The binder covers a patch of loops and helices where nonpolar side chains lie among acidic ones. This surface belongs to a protein annotated as a nuclease from Cyanophyceae, possibly a single domain of it, and the binder is a nanobody. All structures and outcomes here are computed, and none has been measured.

Target: MRMNPQSADLLTQLQAATAGLLWLSEMDAPFQVKHWSYPADTPLTTEALLQLTKQPPNALVKALAVDDFFAGATEDQDWFGEEEKAIAARYRELVALLKQHLSDLTVYQVGEVTLDIYVVGRTPEGELVGLATQASET

Starting nanobody: QVQLQESGGGLVQAGGSLRLSCAVSGITLSILVMYWYRQAPGKQRELVAIIGKGGDTKYADSAKGRFTISRDNTKNTVYLQMDNLKPEDTAVYYCNAKRLFLDYWGQGTQVTVSS

Predicted structure:
């Protein structure tokens, strides 16, 4: 299947932006860059999300705005040293990259205690592109 | 579940010493920056001491020379040694752990210093 050259470039940029970056919770989880096959101009429903991600059809899904999901990760705090500032800067760059290339950005949290997390947006061509990670919240 | 549990508080006469402990469970201490705060009745919570992941320390002016923060990563525990205690040190002491956007608090331990 031939991928749009601009979408292939975006996937490469997202892979570089997320290399070694971890989502932090009661577990640490890397990001995986994702491209989902889904018809352009068809709204993404909860049912379709669960099918695309091979999740149980009755799994709990919560949707968040991308800025709400990343809010804590992108802001420098007074106590930060250089390591923390560098990680926050990487998160700011990641969010900027997502917003620059994708529309309709939404974060879906699937599950309850162990969450599968999907950051999903659409390219100008209508392709679904984003990230997958995990969290544990007890 | 991440939990911070303070202990070692109590009643002590001025000039005395106490050692507070903060036992950390659910996360390894080695990746956290650890804090002690205190809050006296009717006052804002204030910073007492900080210990970084590498063991570097910082103290509030009120604590310098009298208090020592330390960490024992093998016991997953942080300590606050408090010497030459004064009535103005009377407060609830809180342990706090930070890692980037993670921020955990203990429930506090009461320290009361009588004259």
């Amino acid at each position: 299947m031939r991928m749009n050259p601009q979408s292939a470039d975006l996937l490469t940029q997202l892979q570089a932006a997320t290399a070694g970056l971890l989502w932090l919770s009661e577990m640490d989880a890397p990001f995986q860059v994702k491209h989902w096959s889904y018809p352009a101009d068809t709204p993404l429903t909860t049912e379709a999300l669960l099918q695309l991600t091979k999740q149980p059809p009755n799994a709990l899904v919560k949707a968040l705005a991308v800025d709400d999901f990343f809010a804590g990760a992108t802001e420098d705090q007074d106590w930060f040293g250089e390591e923390e500032k560098a990680i926050a800067a990487r998160y700011r760059e990641l969010v900027a990259l997502l917003k620059q290339h994708l529309s309709d950005l939404t974060v879906y949290q699937v599950g309850e205690v162990t969450l599968d997390i999907y950051v999903v947006g659409r390219t100008p061509e209508g392709e679904l592109v984003g990230l997958a990670t995990q969290a544990s919240e007890t | 579940q991440v939990q911070l549990q303070e202990s070692g508080g109590g009643l002590v006469q001025a000039g005395g010493s106490l050692r507070l402990s903060c036992a950390v469970s659910g996360i390894t201490l080695s990746i956290l920056v650890m804090y002690w705060y205190r809050q006296a009745p009717g006052k804002q919570r204030e910073l007492v001491a900080i210990i970084g992941k590498g063991g570097d320390t910082k103290y509030a002016d009120s604590a310098k020379g009298r208090f020592t923060i330390s960490r024992d990563n093998t016991k997953n525990t942080v300590y606050l040694q408090m010497d030459n205690l004064k009535p103005e040190d009377t407060a609830v002491y809180y342990c706090n752990a930070k890692r980037l956007f993670l921020d955990y608090w203990g429930q506090g331990t009461q320290v009361t210093v009588s004259s």

Residues are numbered sequentially along each chain, with no antibody numbering scheme. At the start, the nanobody's CDR3 loop makes most of the contacts: R99 pairs with target D28, while L100, F101 and L102 gather around target L24. Each trial changes the current lead, initially this starting design.

## Trial 1: L100F + F101I

What happens when L100F + F101I moves CDR3's phenyl ring back one position?

Result: Predicted affinity decreases. F100 keeps leucine's contacts, adds target A73, A88 and Y91, and hydrogen-bonds through the backbone to target W79. I101 still meets target G72 and A73 but loses W23 and L24, which may outweigh those gains.

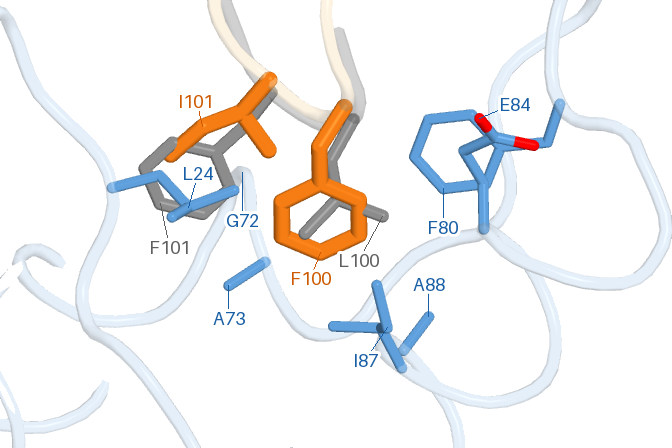
L100F + F101I near target L24, A73 and I87, with old side chains gray, new ones orange and target residues blue. In every panel, a dashed line is a polar contact in that particular model; the discussion ignores those that don't recur across predictions.

## Trial 2: F101Y

How does F101Y, which adds a hydroxyl to the ring, compare?

Result: It comes out behind in the prediction. Like phenylalanine, tyrosine lies against target W23, L24, G72 and A73, and it adds a hydrogen bond to the L24 backbone. Burying the hydroxyl may cost more than that bond repays.

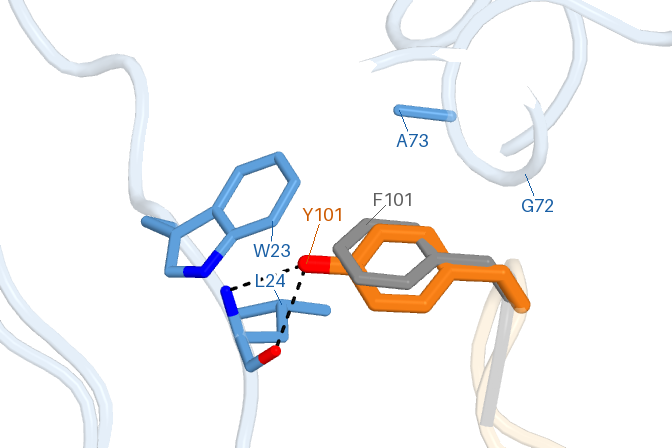
F101Y with target W23, L24, G72 and A73.

## Trial 3: F101I

What does the branched side chain of F101I do alone?

Result: Predicted affinity decreases sharply. The ring's contacts around target W23 and L24 give way to a complex that cannot be modelled reliably. The loss is milder in trial 1, suggesting that L100F partly compensates there.

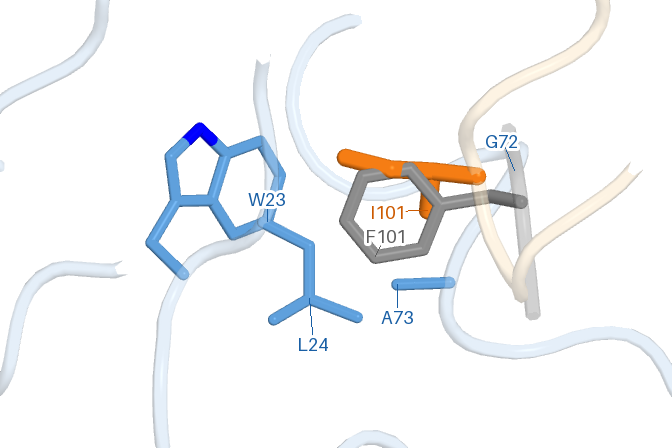
F101I beside target W23, L24, G72 and A73.

## Trial 4: R99W

How does CDR3 respond when R99W trades a positive charge for a large ring?

Result: The variant falls far behind in the prediction. Arginine rests against target L24 and forms a salt bridge with D28. Tryptophan cannot supply that charge pairing, a plausible reason why the binder's placement becomes uncertain.

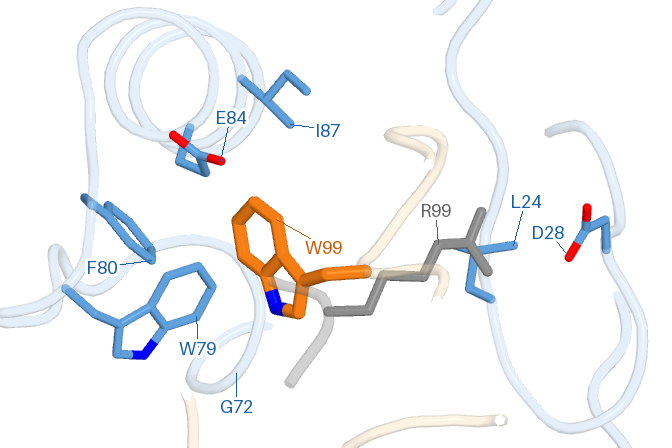
R99W near target L24, D28 and W79.

## Trial 5: R99Q + L100M

What comes of R99Q + L100M, two flexible, neutral side chains in CDR3?

Result: There is a large decrease in predicted affinity, and no dependable binding position emerges. Glutamine lacks arginine's charge for target D28, while methionine replaces a leucine nestled against target F80 and I87. Either change could contribute.

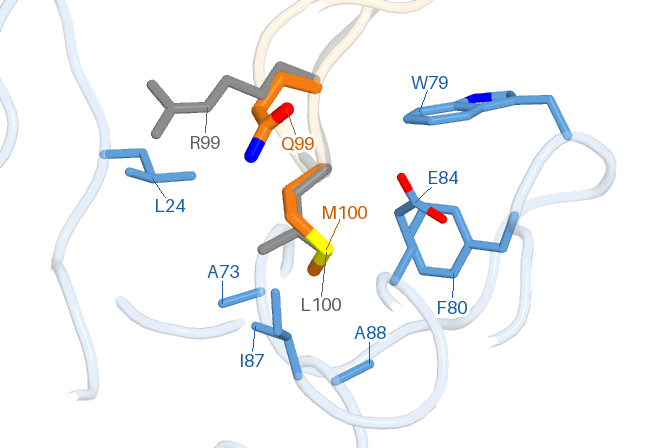
R99Q + L100M near target L24, F80, E84 and I87.

## Trial 6: F101M

With F101M, how does a flexible nonpolar chain compare with the ring?

Result: It comes out far behind in the prediction. Methionine touches the same target residues, W23, L24, G72 and A73, and binder L100 gains target Y91. The contacts alone do not explain the loss, though a rigid, flat ring may fill the site better.

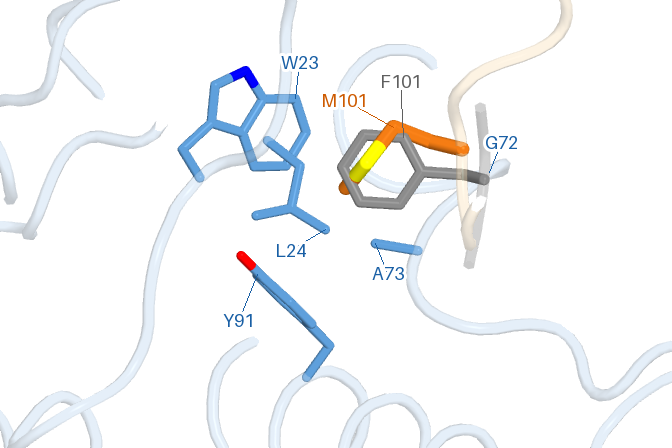
F101M among target W23, L24, G72, A73 and Y91.

## Trial 7: R99E + L100F

What if R99E + L100F puts an acid and a phenyl ring side by side?

Result: Predicted affinity decreases steeply, leaving the binding geometry unresolved. Glutamate replaces the partner of target D28 with a like charge. L100F is compatible with a modelled complex in trial 1, so suspicion falls on R99E, although this pair does not isolate it.

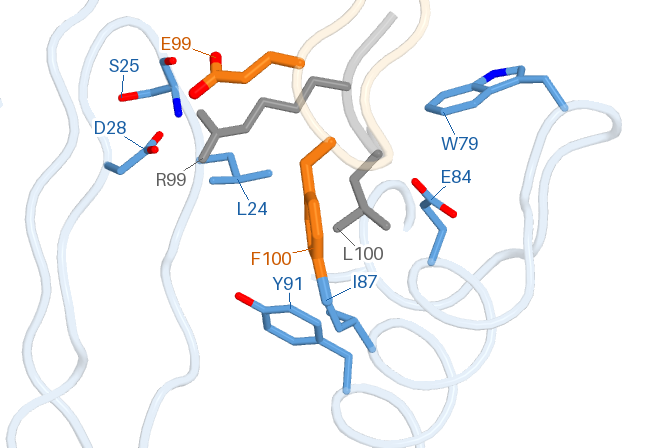
R99E + L100F near target L24, D28, E84 and I87.

## Trial 8: R99D

What does the short acid of R99D do as a single change?

Result: The design lands far behind in the prediction, with no trustworthy placement. Aspartate has neither arginine's length to lie along target L24 nor its attraction to D28. Every replacement so far removes the positive charge, which suggests that the salt bridge matters.

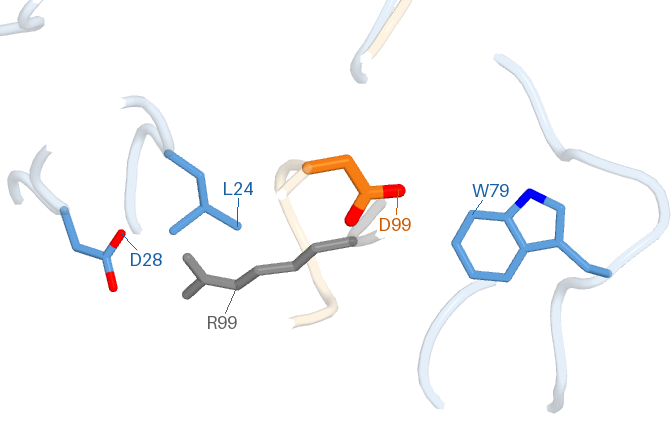
R99D with target L24, D28 and W79.

## Trial 9: L100Q

How does L100Q, a polar amide in place of leucine, fare in CDR3?

Result: Predicted affinity increases, and this becomes the current lead. Glutamine gives up target F80, keeps L24, E84 and I87, and hydrogen-bonds to the E84 backbone. It may suit this helix by combining packing with a polar contact. Elsewhere, binder F101 gains target Y91, and binder Q1 loses its backbone hydrogen bond to target T138.

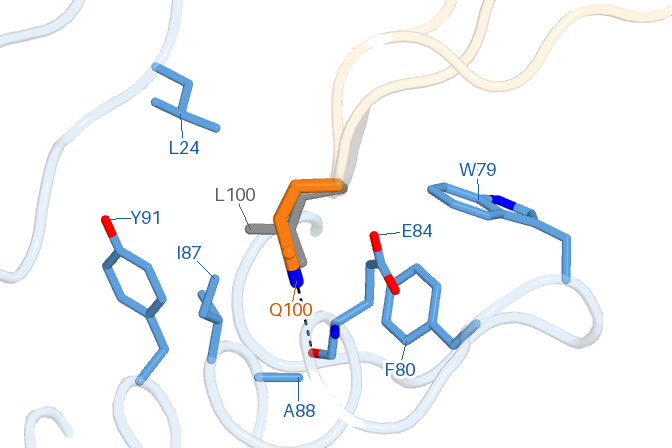
L100Q beside target L24, F80, E84 and I87.

## Trial 10: F101L + L102N

What follows when F101L + L102N makes one CDR3 residue smaller and the next polar?

Result: A large decrease in predicted affinity follows, and the docking is unreliable. Gone are the ring lying between target W23 and Y91 and the leucine against target L24 and S25. Poorer nonpolar packing is a likely cause, but the two effects cannot be separated.

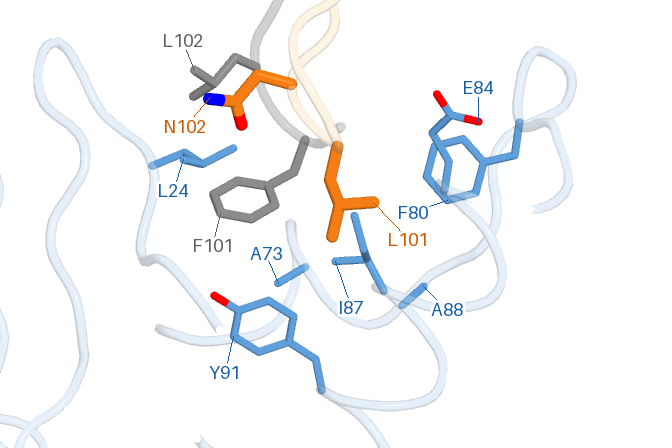
F101L + L102N near target L24, A73 and Y91.

## Trial 11: V33W

What does V33W do by enlarging a CDR1 side chain?

Result: Predicted affinity is about the same, so valine stays. Both side chains touch target W79, and tryptophan adds a hydrogen bond to target E84. The extra bond brings no evident benefit, perhaps because water serves that acid equally well.

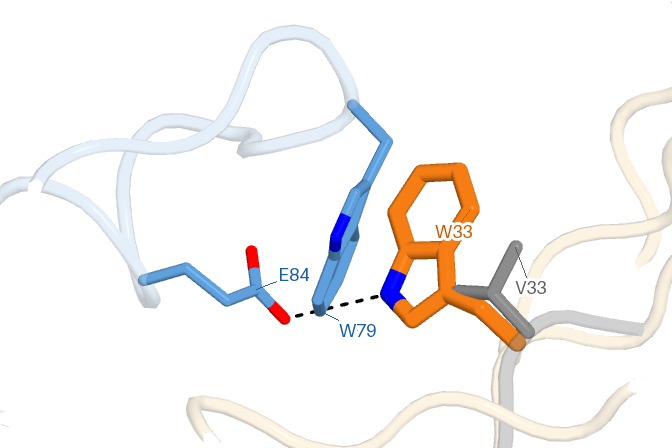
V33W with target W79 and E84.

## Trial 12: Y35N

How does Y35N, from a large ring to a small amide in CDR1, turn out?

Result: It comes out ahead in the prediction and joins L100Q in the current lead. Tyrosine leans against target W79, whereas asparagine makes no lasting contact with the target. The contacts do not explain the gain, though relief of crowding near W79 is conceivable.

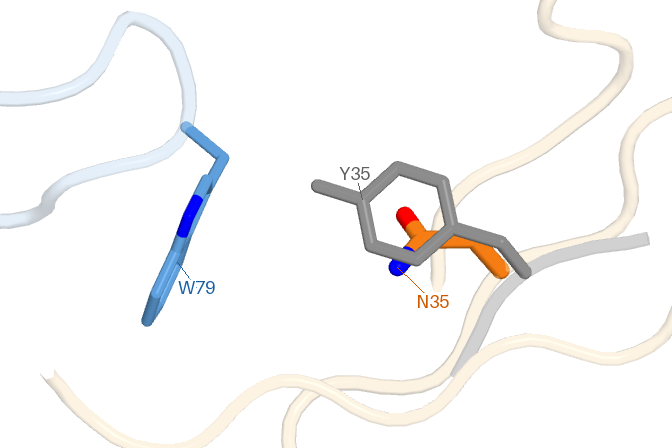
Y35N near target W79.

## Trial 13: M34L

What is the effect of M34L, an exchange of nonpolar residues in CDR1?

Result: The two designs are roughly level in the prediction, and methionine is kept. Neither side chain engages the target consistently, which fits the lack of an effect.

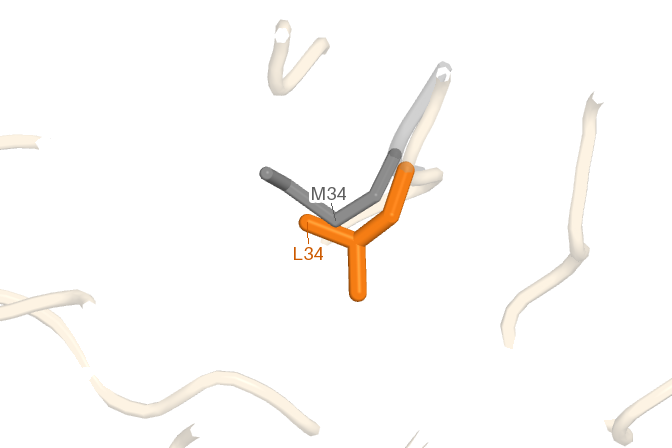
M34L, with no target residue close enough to be drawn.

## Trial 14: Q100D

How does Q100D, from an amide to a shorter acid, affect CDR3?

Result: Predicted affinity decreases. Aspartate retains only target L24, losing E84, I87 and the hydrogen bond to the E84 backbone. Its side chain cannot donate that bond, and its charge may be unwelcome beside the target's glutamate.

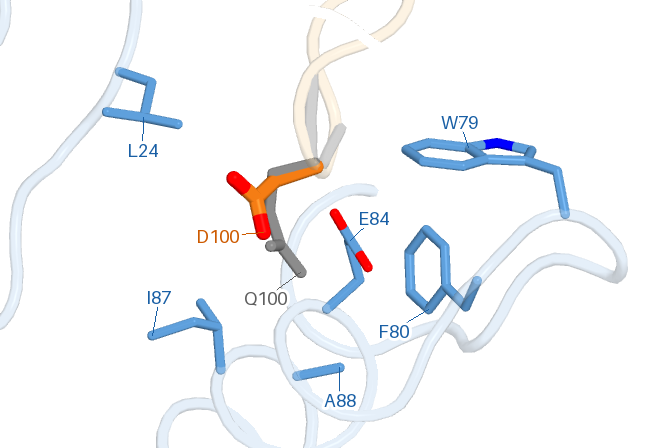
Q100D near target L24, E84 and I87.

## Trial 15: F101G

What happens when F101G removes the side chain altogether?

Result: The design finishes far behind in the prediction. Glycine keeps none of the ring's contacts, and the binder shifts. Its Q100 leaves target E84 and I87 for A73, its I50 meets target W79, and its R99 hydrogen-bonds to the target's S25 backbone. The ring appears to help hold the whole binder in position.

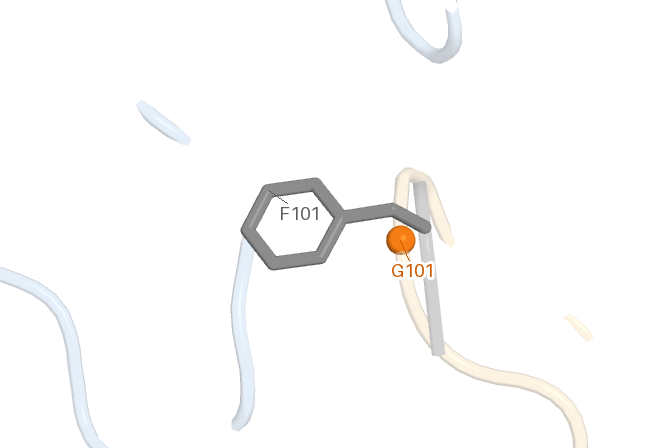
F101G, with the old binder laid onto the new pose and no target residue close enough to be drawn.

## Trial 16: Q100R + Y104T

What does Q100R + Y104T do, adding a charge and removing a ring in CDR3?

Result: Predicted affinity decreases greatly, and no clear binding arrangement is found. Arginine might seem a match for target E84, but glutamine bonds to that residue's backbone, in a space that may be too tight for arginine. Binder Y104 only grazes target S25 and E26, yet it could support the loop, so the cause stays open.

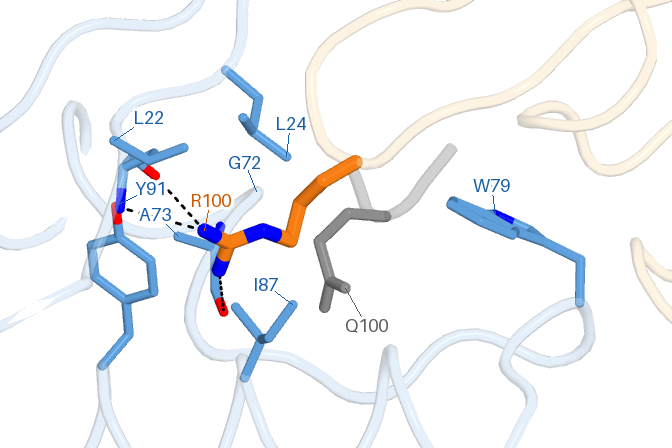
Q100R near target L24, W79, I87 and Y91.

## Trial 17: L32F + F101W

How does L32F + F101W fare, with bulkier residues in both CDR1 and CDR3?

Result: The pair comes out ahead in the prediction, and both changes enter the current lead. W101 keeps target W23, L24, G72, A73 and Y91 and adds a hydrogen bond to the L24 backbone. Binder Q1 regains its bond to target T138, while position 32 has no persistent target contact before or after.

Tyrosine at 101 also bonds to the L24 backbone and falls behind in trial 2, so the bond alone is no explanation. Tryptophan's broader ring may fit better, but an indirect effect of L32F cannot be excluded.

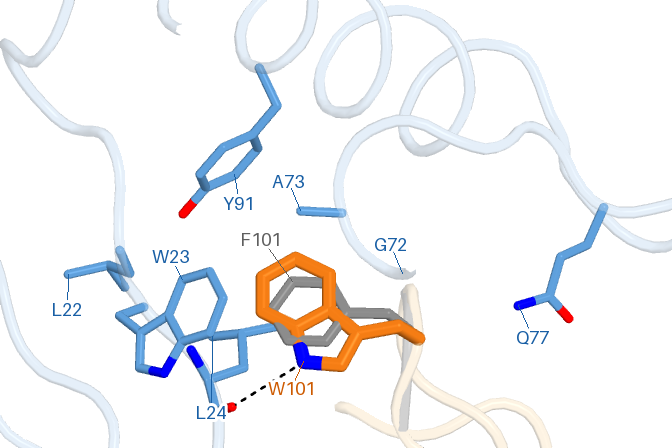
F101W among target W23, L24, G72, A73 and Y91.

## Trial 18: K53T + L102F

What comes of K53T + L102F, removing a charge from CDR2 and adding a ring to CDR3?

Result: Predicted affinity decreases markedly. Lysine's salt bridge with target E83 dwindles to a glancing touch from threonine. F102 meets target L24 and S25 as leucine does, but binder W101 and Q1 lose their hydrogen bonds, and binder V2 leaves target E26. The lost charge, displacement by the larger ring, or both could be responsible.

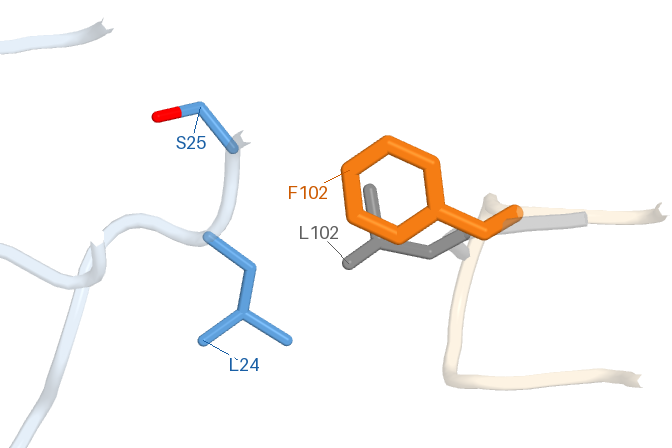
L102F beside target L24 and S25.

## What this target wants

The best design is the one from trial 17, carrying L32F + Y35N + L100Q + F101W. It comes out far ahead of the start in the prediction, and its interface is modelled with confidence.

Final nanobody: QVQLQESGGGLVQAGGSLRLSCAVSGITLSIFVMNWYRQAPGKQRELVAIIGKGGDTKYADSAKGRFTISRDNTKNTVYLQMDNLKPEDTAVYYCNAKRQWLDYWGQGTQVTVSS

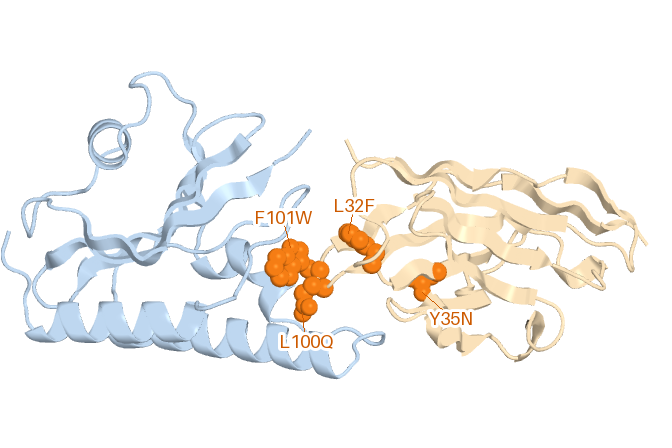
The final complex, with the target pale blue, the binder pale orange and the side chains that differ from the start as orange spheres.

The predictions favor an interface carried by binder positions 99 to 102, wrapped around target L24. They prefer arginine at 99 to pair with target D28, and glutamine at 100 to lie against target I87 and bond to the E84 backbone. At 101 they favor an aromatic ring against target W23, G72, A73 and Y91: phenylalanine serves, and tryptophan does best in the company of F32.

Binder L102, against target L24 and S25, and binder K53, paired with target E83, look worth keeping, although each is replaced only alongside another change. Near target W79, the predictions prefer a small asparagine to tyrosine at binder position 35, and are indifferent to the changes tried at 33 and 34.

They disfavor losing the positive charge at 99, placing aspartate at 100, and using tyrosine or any of the nonaromatic residues tried at 101. An added contact or hydrogen bond does not by itself raise predicted affinity.